Substitutions in a minibinder directed at a DUF3718 domain-containing protein

The target, a DUF3718 domain-containing protein from Pseudidiomarina aestuarii, had this sequence: MMKWLIRITLSIIIGSSGYHIPSQAQQLGVQNVSADTALAICSFIRTNDTRALKQKLQYERKRLRDIYTSVRCNNLSLIQFALRHNAHDVGRFLAISANPDSVMQAGDMEWAKLNNLLDTPTGNVLRERMTCVRKSRVNGAEESCSQLFRNNDSRTENTLSFRR

The starting binder had 69 residues: MKIKKYELFLDGEYIRPAAVDEETNEVFNAEVADSSSIDVPVPVSSEDGVYRFESDGKEYEVVRPEDEE

Predicted starting complex, target first:
């Protein structure tokens, strides 16, 4: 007898009418991500679909910081997976939005350097953000370096692009 | 890119959903908290719609669901 319930999960892309009705899961301290949601996240990163990723997080009522350490794609962090696949639209979003401590815990900078992926659109954003975070912590300033990108997007966004 | 949903098995037991890019033979699985991490090689050998690989001495199969398209 085939597991019909398992086959229903293949509707991740189609989004059957019964997709993730948020269970009245007890919200006390639970940040679970279903296997289907995790696979969707990895798939949106693989396909460089930032809009679909943001919509999925919104639908699940999750922030990136809530799931960054809970989901891995082929044993890679979300940023590493984006870098591996040259998914630089979603990769820049991840690099700007992920919790810096989670990025450091995952070793994303070291991984990117070892794999020669720092010199990419995602890698440049990752490097610039993490450099800012380290300087802010040495100086005792608790400034959010993601705000730095928001405040400087018109002035210095060209420093994030590669010039030949 | 031709990404389709597959099923991941360890020793014949279903574990979780997976995906395959059938053009590149790339297999990917999403791990969540409390699940074991699986290193997936790139690319993965396939035979008759079954992708097989070994990780940490364990043998995995990624199998297309019986429903096609």
């Amino acid at each position: 007898m085939m597991k019909w319930l398992i086959r229903i999960t293949l509707s991740i892309i189609i989004g059957s009418s019964g997709y993730h009705i948020p269970s009245q899961a007890q919200q006390l301290g639970v940040q679970n991500v279903s296997a289907d949601t995790a696979l969707a996240i990895c798939s949106f990163i693989r396909t460089n679909d930032t809009r679909a990723l943001k919509q999925k997080l919104q639908y699940e009522r999750k922030r990136l910081r809530d799931i960054y350490t809970s989901v891995r794609c082929n044993n890679l962090s979300l940023i590493q997976f984006a870098l591996r696949h040259n998914a630089h639209d979603v990769g820049r979003f991840l690099a700007i939005s992920a919790n810096p401590d989670s990025v450091m815990q995952a070793g994303d900078m070291e991984w990117a350097k070892l794999n020669n992926l720092l010199d990419t659109p995602t890698g440049n954003v990752l490097r610039e953000r993490m450099t800012c975070v380290r300087k802010s912590r040495v100086n005792g300033a608790e400034e959010s370096c993601s705000q730095l990108f928001r405040n400087n997007d018109s002035r210095t966004e060209n420093t994030l692009s590669f010039r030949r | 890119m031709k990404i389709k949903k597959y099923e991941l098995f360890l020793d014949g037991e279903y574990i979780r959903p997976a995906a395959v890019d059938e053009e590149t033979n790339e297999v990917f699985n999403a791990e969540v908290a409390d699940s074991s991490s699986i290193d997936v090689p790139v690319p993965v050998s396939s035979e008759d719609g079954v992708y097989r690989f070994e990780s940490d001495g364990k043998e995995y199969e990624v199998v297309r669901p019986e429903d096609e398209e």

The site combined a helical face of the target, including Ala35, Asp36, Ala38, Leu39, Cys42 and Arg46, with a short strand around Arg72 and the adjoining loop residues Asn74 and Asn75. The binder's third strand and the loop after it formed backbone hydrogen bonds with target Asn74, Arg72 and Ser70, while side chains from its second and third strands lay against the helical face. All structures and binding effects described here were computed, and however reasonable they seem, they remain unmeasured predictions. Each variant was compared with the parent sequence, meaning the best design at that point.

The substitution p.Asn29Asp left computed binding essentially unchanged. This third-strand residue still held target Asn74 through backbone hydrogen bonds, which do not require a particular side chain. Binder Glu31 lost a hydrogen bond to the backbone of target Asn75 at no evident cost, and the parent sequence was kept.

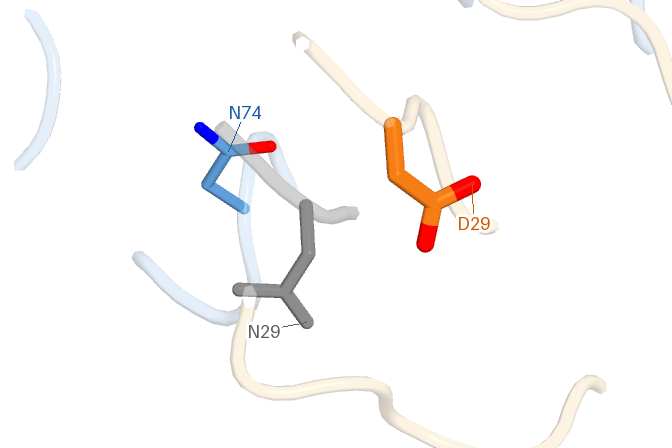
The p.Asn29Asp substitution beside target Asn74, with the old side chain in gray, the new one in orange and target residues in blue. Dashes in these pictures mark polar contacts in a single prediction; the text follows the consensus of the predictions, so the two can differ.

With p.Phe28Gln + p.Ile38Gln, the modelled interaction became much weaker, and the binder could not be placed reliably. On the third strand, Phe28 had rested against target Arg46 and Phe81, whereas loop residue Ile38 only grazed target Asn74 and Asn75. Losing the aromatic surface was the likelier cause, although the two effects were not separated.

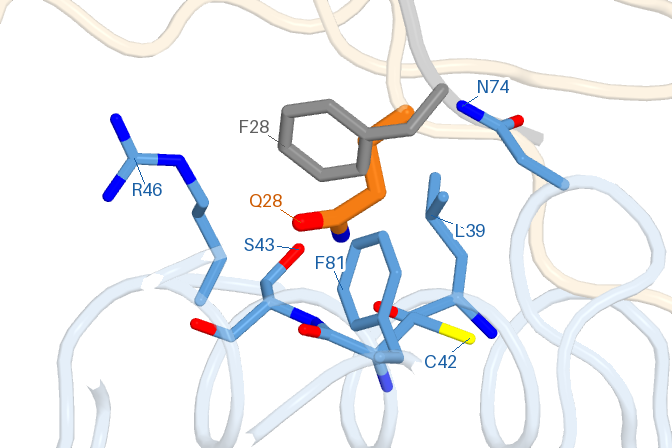
The p.Phe28Gln substitution, overlaid on the parent pose, near target Cys42, Arg46 and Phe81.

The second-strand pair p.Arg16Tyr + p.Pro17Asp ranked worse and gave no dependable binding geometry. Arg16 had scarcely reached target Ala35, but Pro17 had sat against both Ala35 and Asp36. A carboxylate beside target Asp36 could have been repelled, though the tyrosine may also have contributed.

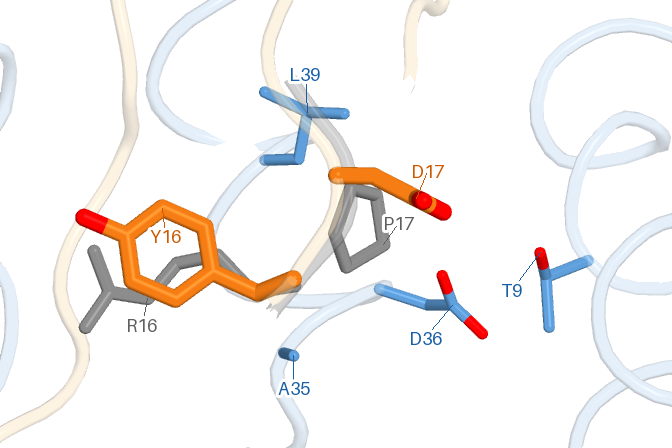
The p.Arg16Tyr + p.Pro17Asp variant, overlaid on the parent pose, near target Ala35, Asp36 and Leu39.

The calculation strongly disfavored p.Ala30Met, leaving the arrangement of the complex uncertain. The methyl group of this third-strand alanine had nestled among target Ala38, Leu39 and Cys42. Methionine matched their nonpolar character but was probably too long for the space.

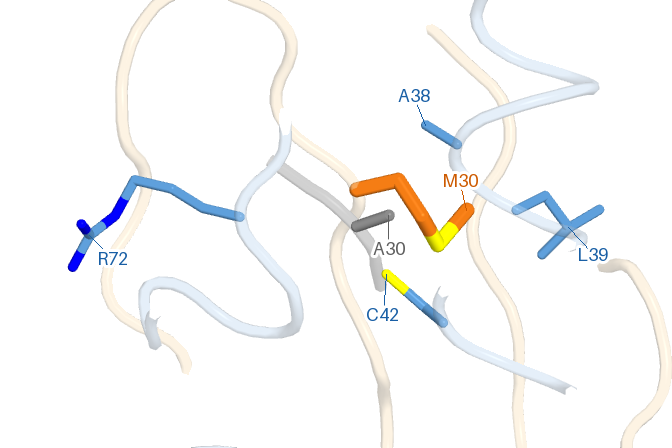
The p.Ala30Met substitution among target Ala38, Leu39 and Cys42.

Computed binding fell sharply with p.Ala18Arg, and no credible pose emerged. Ala18, on the second strand, had only brushed target Leu39, so lost contact explained little. A long, charged side chain may have disturbed the binder's own packing or its approach to the helix.

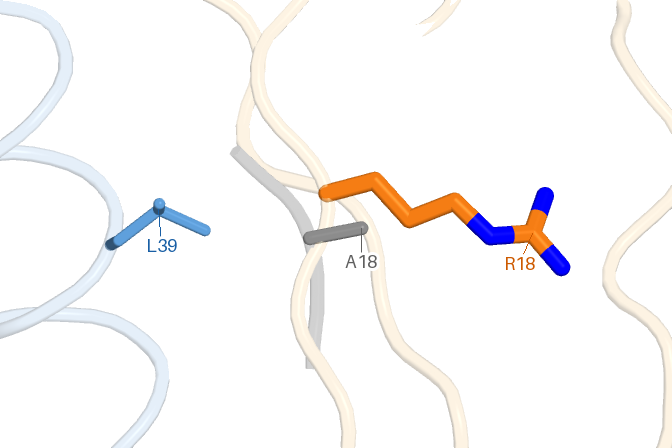
The p.Ala18Arg substitution near target Leu39.

The variant p.Ser36Arg ranked far better and became the parent sequence. Neither serine nor arginine at this loop position made a persistent contact with the target. Elsewhere, binder Phe28 gained packing against target Leu39 and Cys42, and binder Glu31 against target Asn74. The benefit thus appeared indirect, and the contacts did not reveal how the arginine produced it.

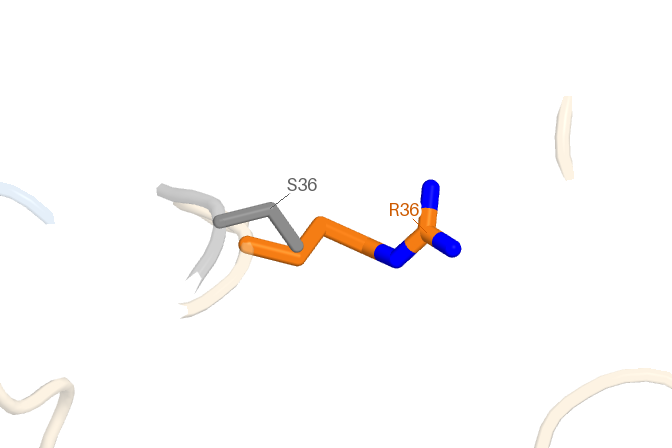
The p.Ser36Arg substitution, with no target residue close enough to be drawn.

Introducing p.Pro17Leu made the modelled interaction much weaker. Leucine still touched target Asp36 but gave up proline's contact with Ala35, and binder Phe28 lost its contact with target Leu39. The compact ring, which also restrains the backbone, seemed to seat the second strand in a way that a flexible nonpolar side chain could not.

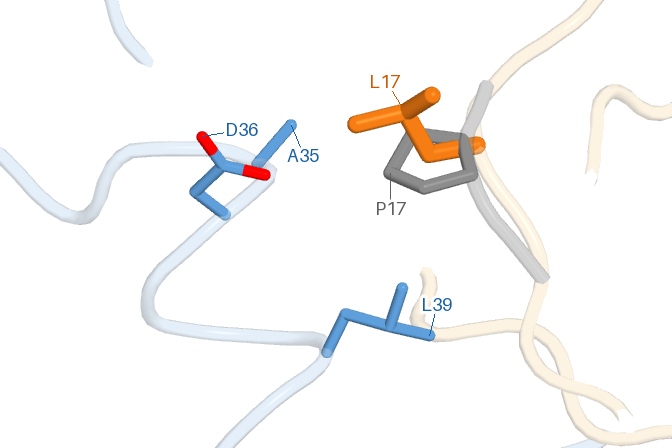
The p.Pro17Leu substitution beside target Ala35, Asp36 and Leu39.

The substitution p.Glu31Leu underperformed in silico. This third-strand position retained its backbone hydrogen bond with target Arg72, and leucine lay against Arg72 and Asn75. However, glutamate's packing on target Asn74 and its hydrogen bond to the Asn75 backbone were gone. The new contacts apparently did not compensate in this variant.

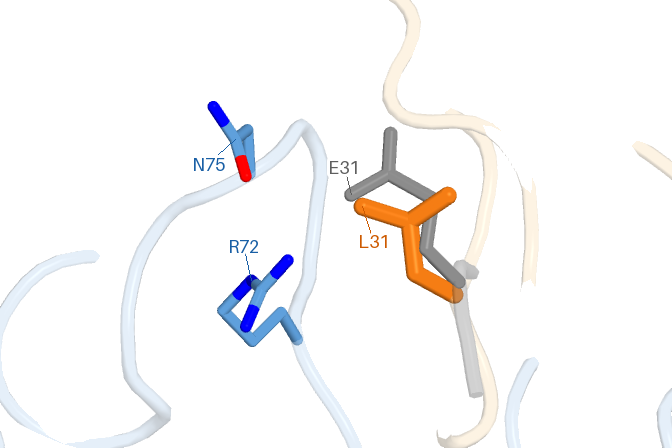
The p.Glu31Leu substitution near target Arg72 and Asn75, with the parent binder overlaid on the new pose.

The calculation drew little distinction between p.Asp39Glu and the parent sequence, which was retained. Aspartate in this binder loop had formed a hydrogen bond to target Asn75, while the longer glutamate found no lasting partner. That bond seemed dispensable, as polar contacts often are when water can replace them.

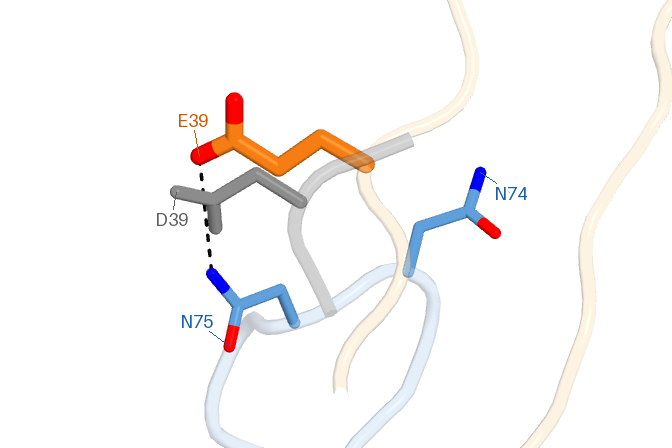
The p.Asp39Glu substitution near target Asn74 and Asn75.

For p.Ala19Tyr, computed binding went down steeply and the binder's position became uncertain. Ala19, on the second strand, had been in direct contact with target Leu39. A phenol ring in place of its methyl group probably prevented the sheet from lying close to the helix.

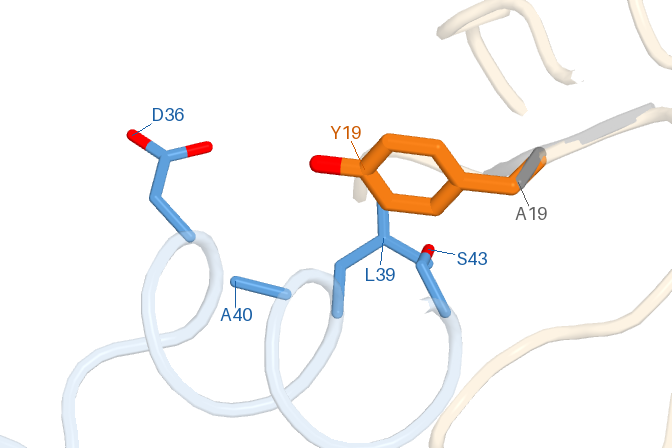
The p.Ala19Tyr substitution, overlaid on the parent pose, near target Asp36, Leu39 and Ser43.

The combination p.Val32Leu + p.Ile38Gln was disfavored by the calculation. On the third strand, Leu32 extended valine's contact with target Val33 to include Ala35 and Ala38, while Gln38 lost isoleucine's marginal contact with target Asn74 and Asn75. Binder Asn29 also lost a hydrogen bond to target Asn74, and binder Val40 no longer lay against that residue. Added packing in one place may have loosened the fit in another, but neither substitution could be singled out.

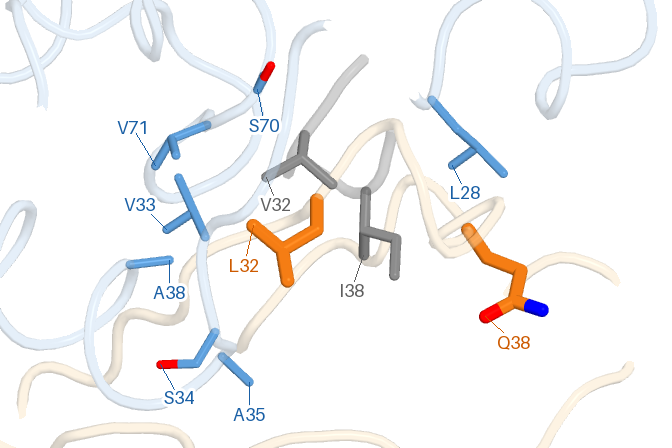
The p.Val32Leu + p.Ile38Gln variant near target Val33, Ala35 and Ala38.

The variant p.Ala30Glu ranked far worse and yielded no trustworthy model of the complex. Where alanine had fitted against target Ala38, Leu39 and Cys42, glutamate brought both bulk and a charge that would be costly to bury. The earlier methionine result suggested that bulk alone was enough to interfere.

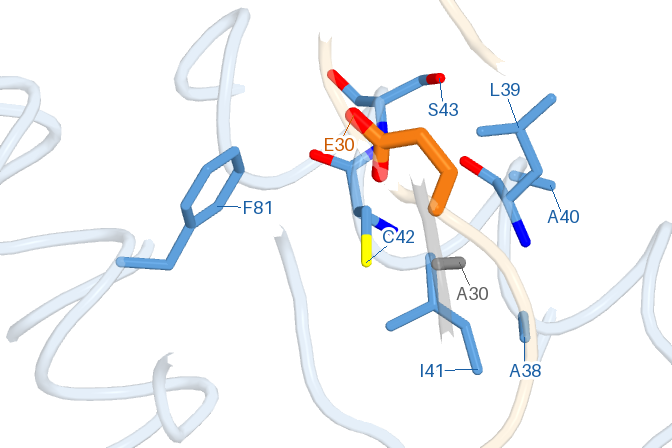
The p.Ala30Glu substitution, overlaid on the parent pose, among target Ala38, Leu39 and Cys42.

With p.Phe28Trp, the modelled interaction grew stronger, and this variant, still carrying Arg36, became the parent sequence. Tryptophan preserved phenylalanine's packing against target Cys42, Ser43, Arg46 and Phe81, relinquished Leu39, and added a hydrogen bond to Ser43. The indole probably suited this partly polar patch because it combines a broad aromatic face with an NH donor.

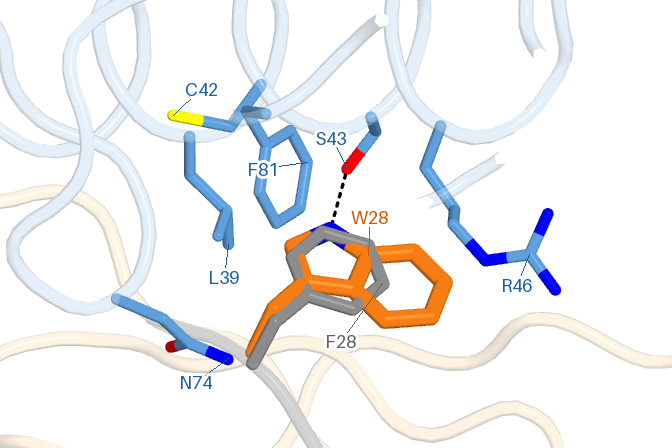
The p.Phe28Trp substitution against target Cys42, Ser43, Arg46 and Phe81.

The substitution p.Ala30Gln underperformed by a wide margin in silico, with no well-defined pose. Glutamine is uncharged, yet it too seemed unable to take alanine's place against target Ala38, Leu39 and Cys42. Nonpolar, acidic and neutral polar replacements had now fared alike, pointing to size as their shared liability.

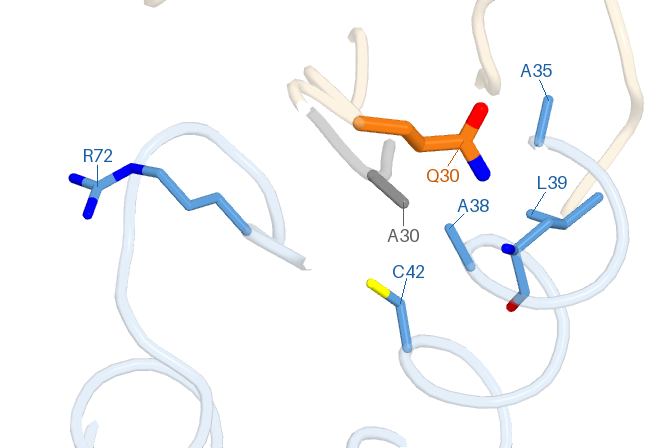
The p.Ala30Gln substitution among target Ala38, Leu39 and Cys42.

Computed binding went down with p.Ala19Ile. Isoleucine maintained alanine's contact with target Leu39, and binder Asp39 gained packing on target Asn75, but binder Pro17 lost touch with target Ala35. As with tyrosine, extra volume may have pushed the second strand away from the helix, though here a defined pose survived.

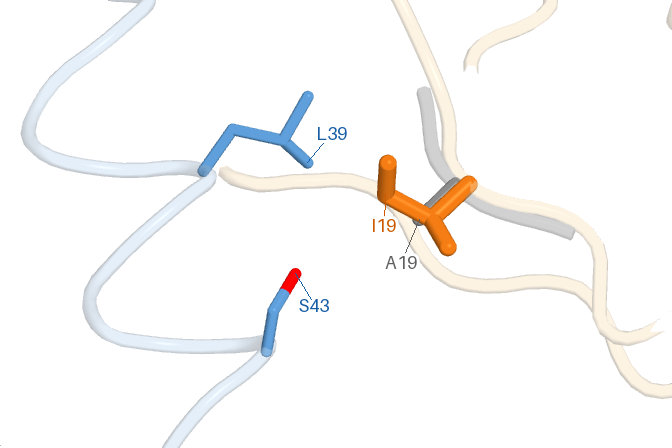
The p.Ala19Ile substitution beside target Leu39 and Ser43.

The variant p.Asn29Ile ranked about level with the parent sequence and was not carried forward. Isoleucine gave up a side-chain hydrogen bond to target Asn74 but preserved the backbone bonds. Binder Ala33 gained packing on target Ser70, while binder Ser37 lost packing on target Asn75. Together with the aspartate result, this implied that position 29 contributed mainly through its backbone.

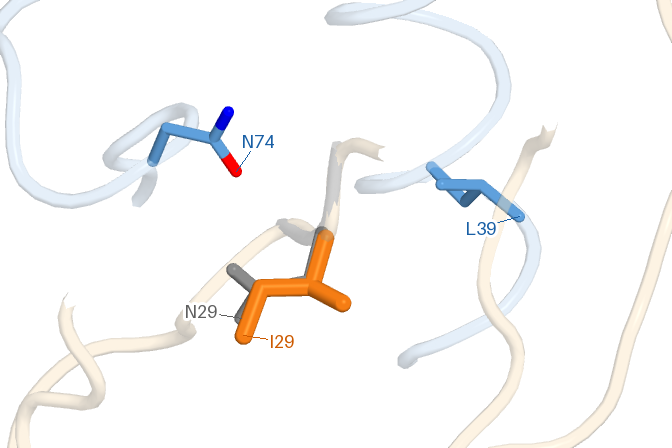
The p.Asn29Ile substitution near target Leu39 and Asn74.

The pair p.Glu31Ile + p.Val42Asp was favored by the calculation and became the parent sequence. Ile31 kept the backbone hydrogen bond with target Arg72 and exchanged glutamate's contacts with Asn74 and the Asn75 backbone for packing on Arg72 and Asn75. Binder position 42, in a loop, made no sustained target contact before or after. The pose shifted, and binder Ser37 left target Asn75 to hydrogen-bond with Arg72. Isoleucine's preference for strands may have helped, but leucine had contacted the same residues and ranked worse, and Asp42 was never tested alone, so the cause remained unresolved.

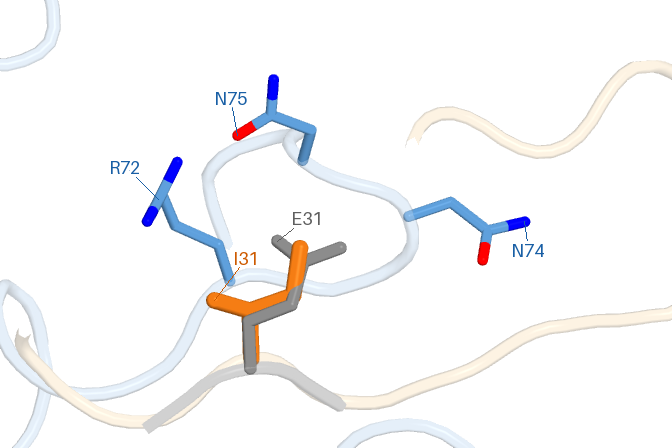
The p.Glu31Ile substitution near target Arg72, Asn74 and Asn75, with the parent binder overlaid on the new pose.

The best design overall carried p.Phe28Trp + p.Glu31Ile + p.Ser36Arg + p.Val42Asp. It ranked far better than the starting binder, and its interface was predicted with confidence. Its sequence was: MKIKKYELFLDGEYIRPAAVDEETNEVWNAIVADSRSIDVPDPVSSEDGVYRFESDGKEYEVVRPEDEE

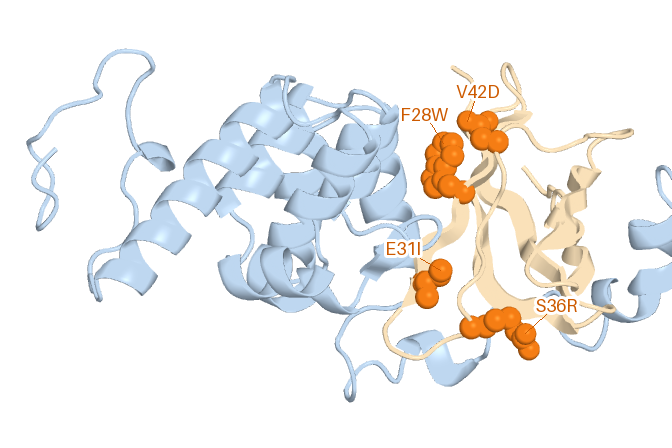
The final complex, with the target in pale blue, the binder in pale orange and the side chains that differ from the start as orange spheres.

Against this target, the predictions favored a binder strand and adjoining loop whose backbone at positions 29, 31 and 33 bonded to target Asn74, Arg72 and Ser70. Beside it, they favored a large aromatic residue at binder position 28, with tryptophan best able to cover target Cys42, Arg46 and Phe81 while bonding to Ser43. Binder Lys5 and Glu26 supplied salt bridges to target Asp36 and Arg46, although neither was varied. The side chains at binder positions 29 and 39 tolerated the changes tried. Arg36 was favored without steady target contact, and Ile31 and Asp42 only as a pair.

Where the binder met the helix around target Leu39, the predictions favored compact residues: alanine at positions 19 and 30, and proline at 17. The changes to avoid were added bulk at 19 or 30, replacement of that proline, arginine at 18 and, more tentatively, loss of the aromatic ring at 28.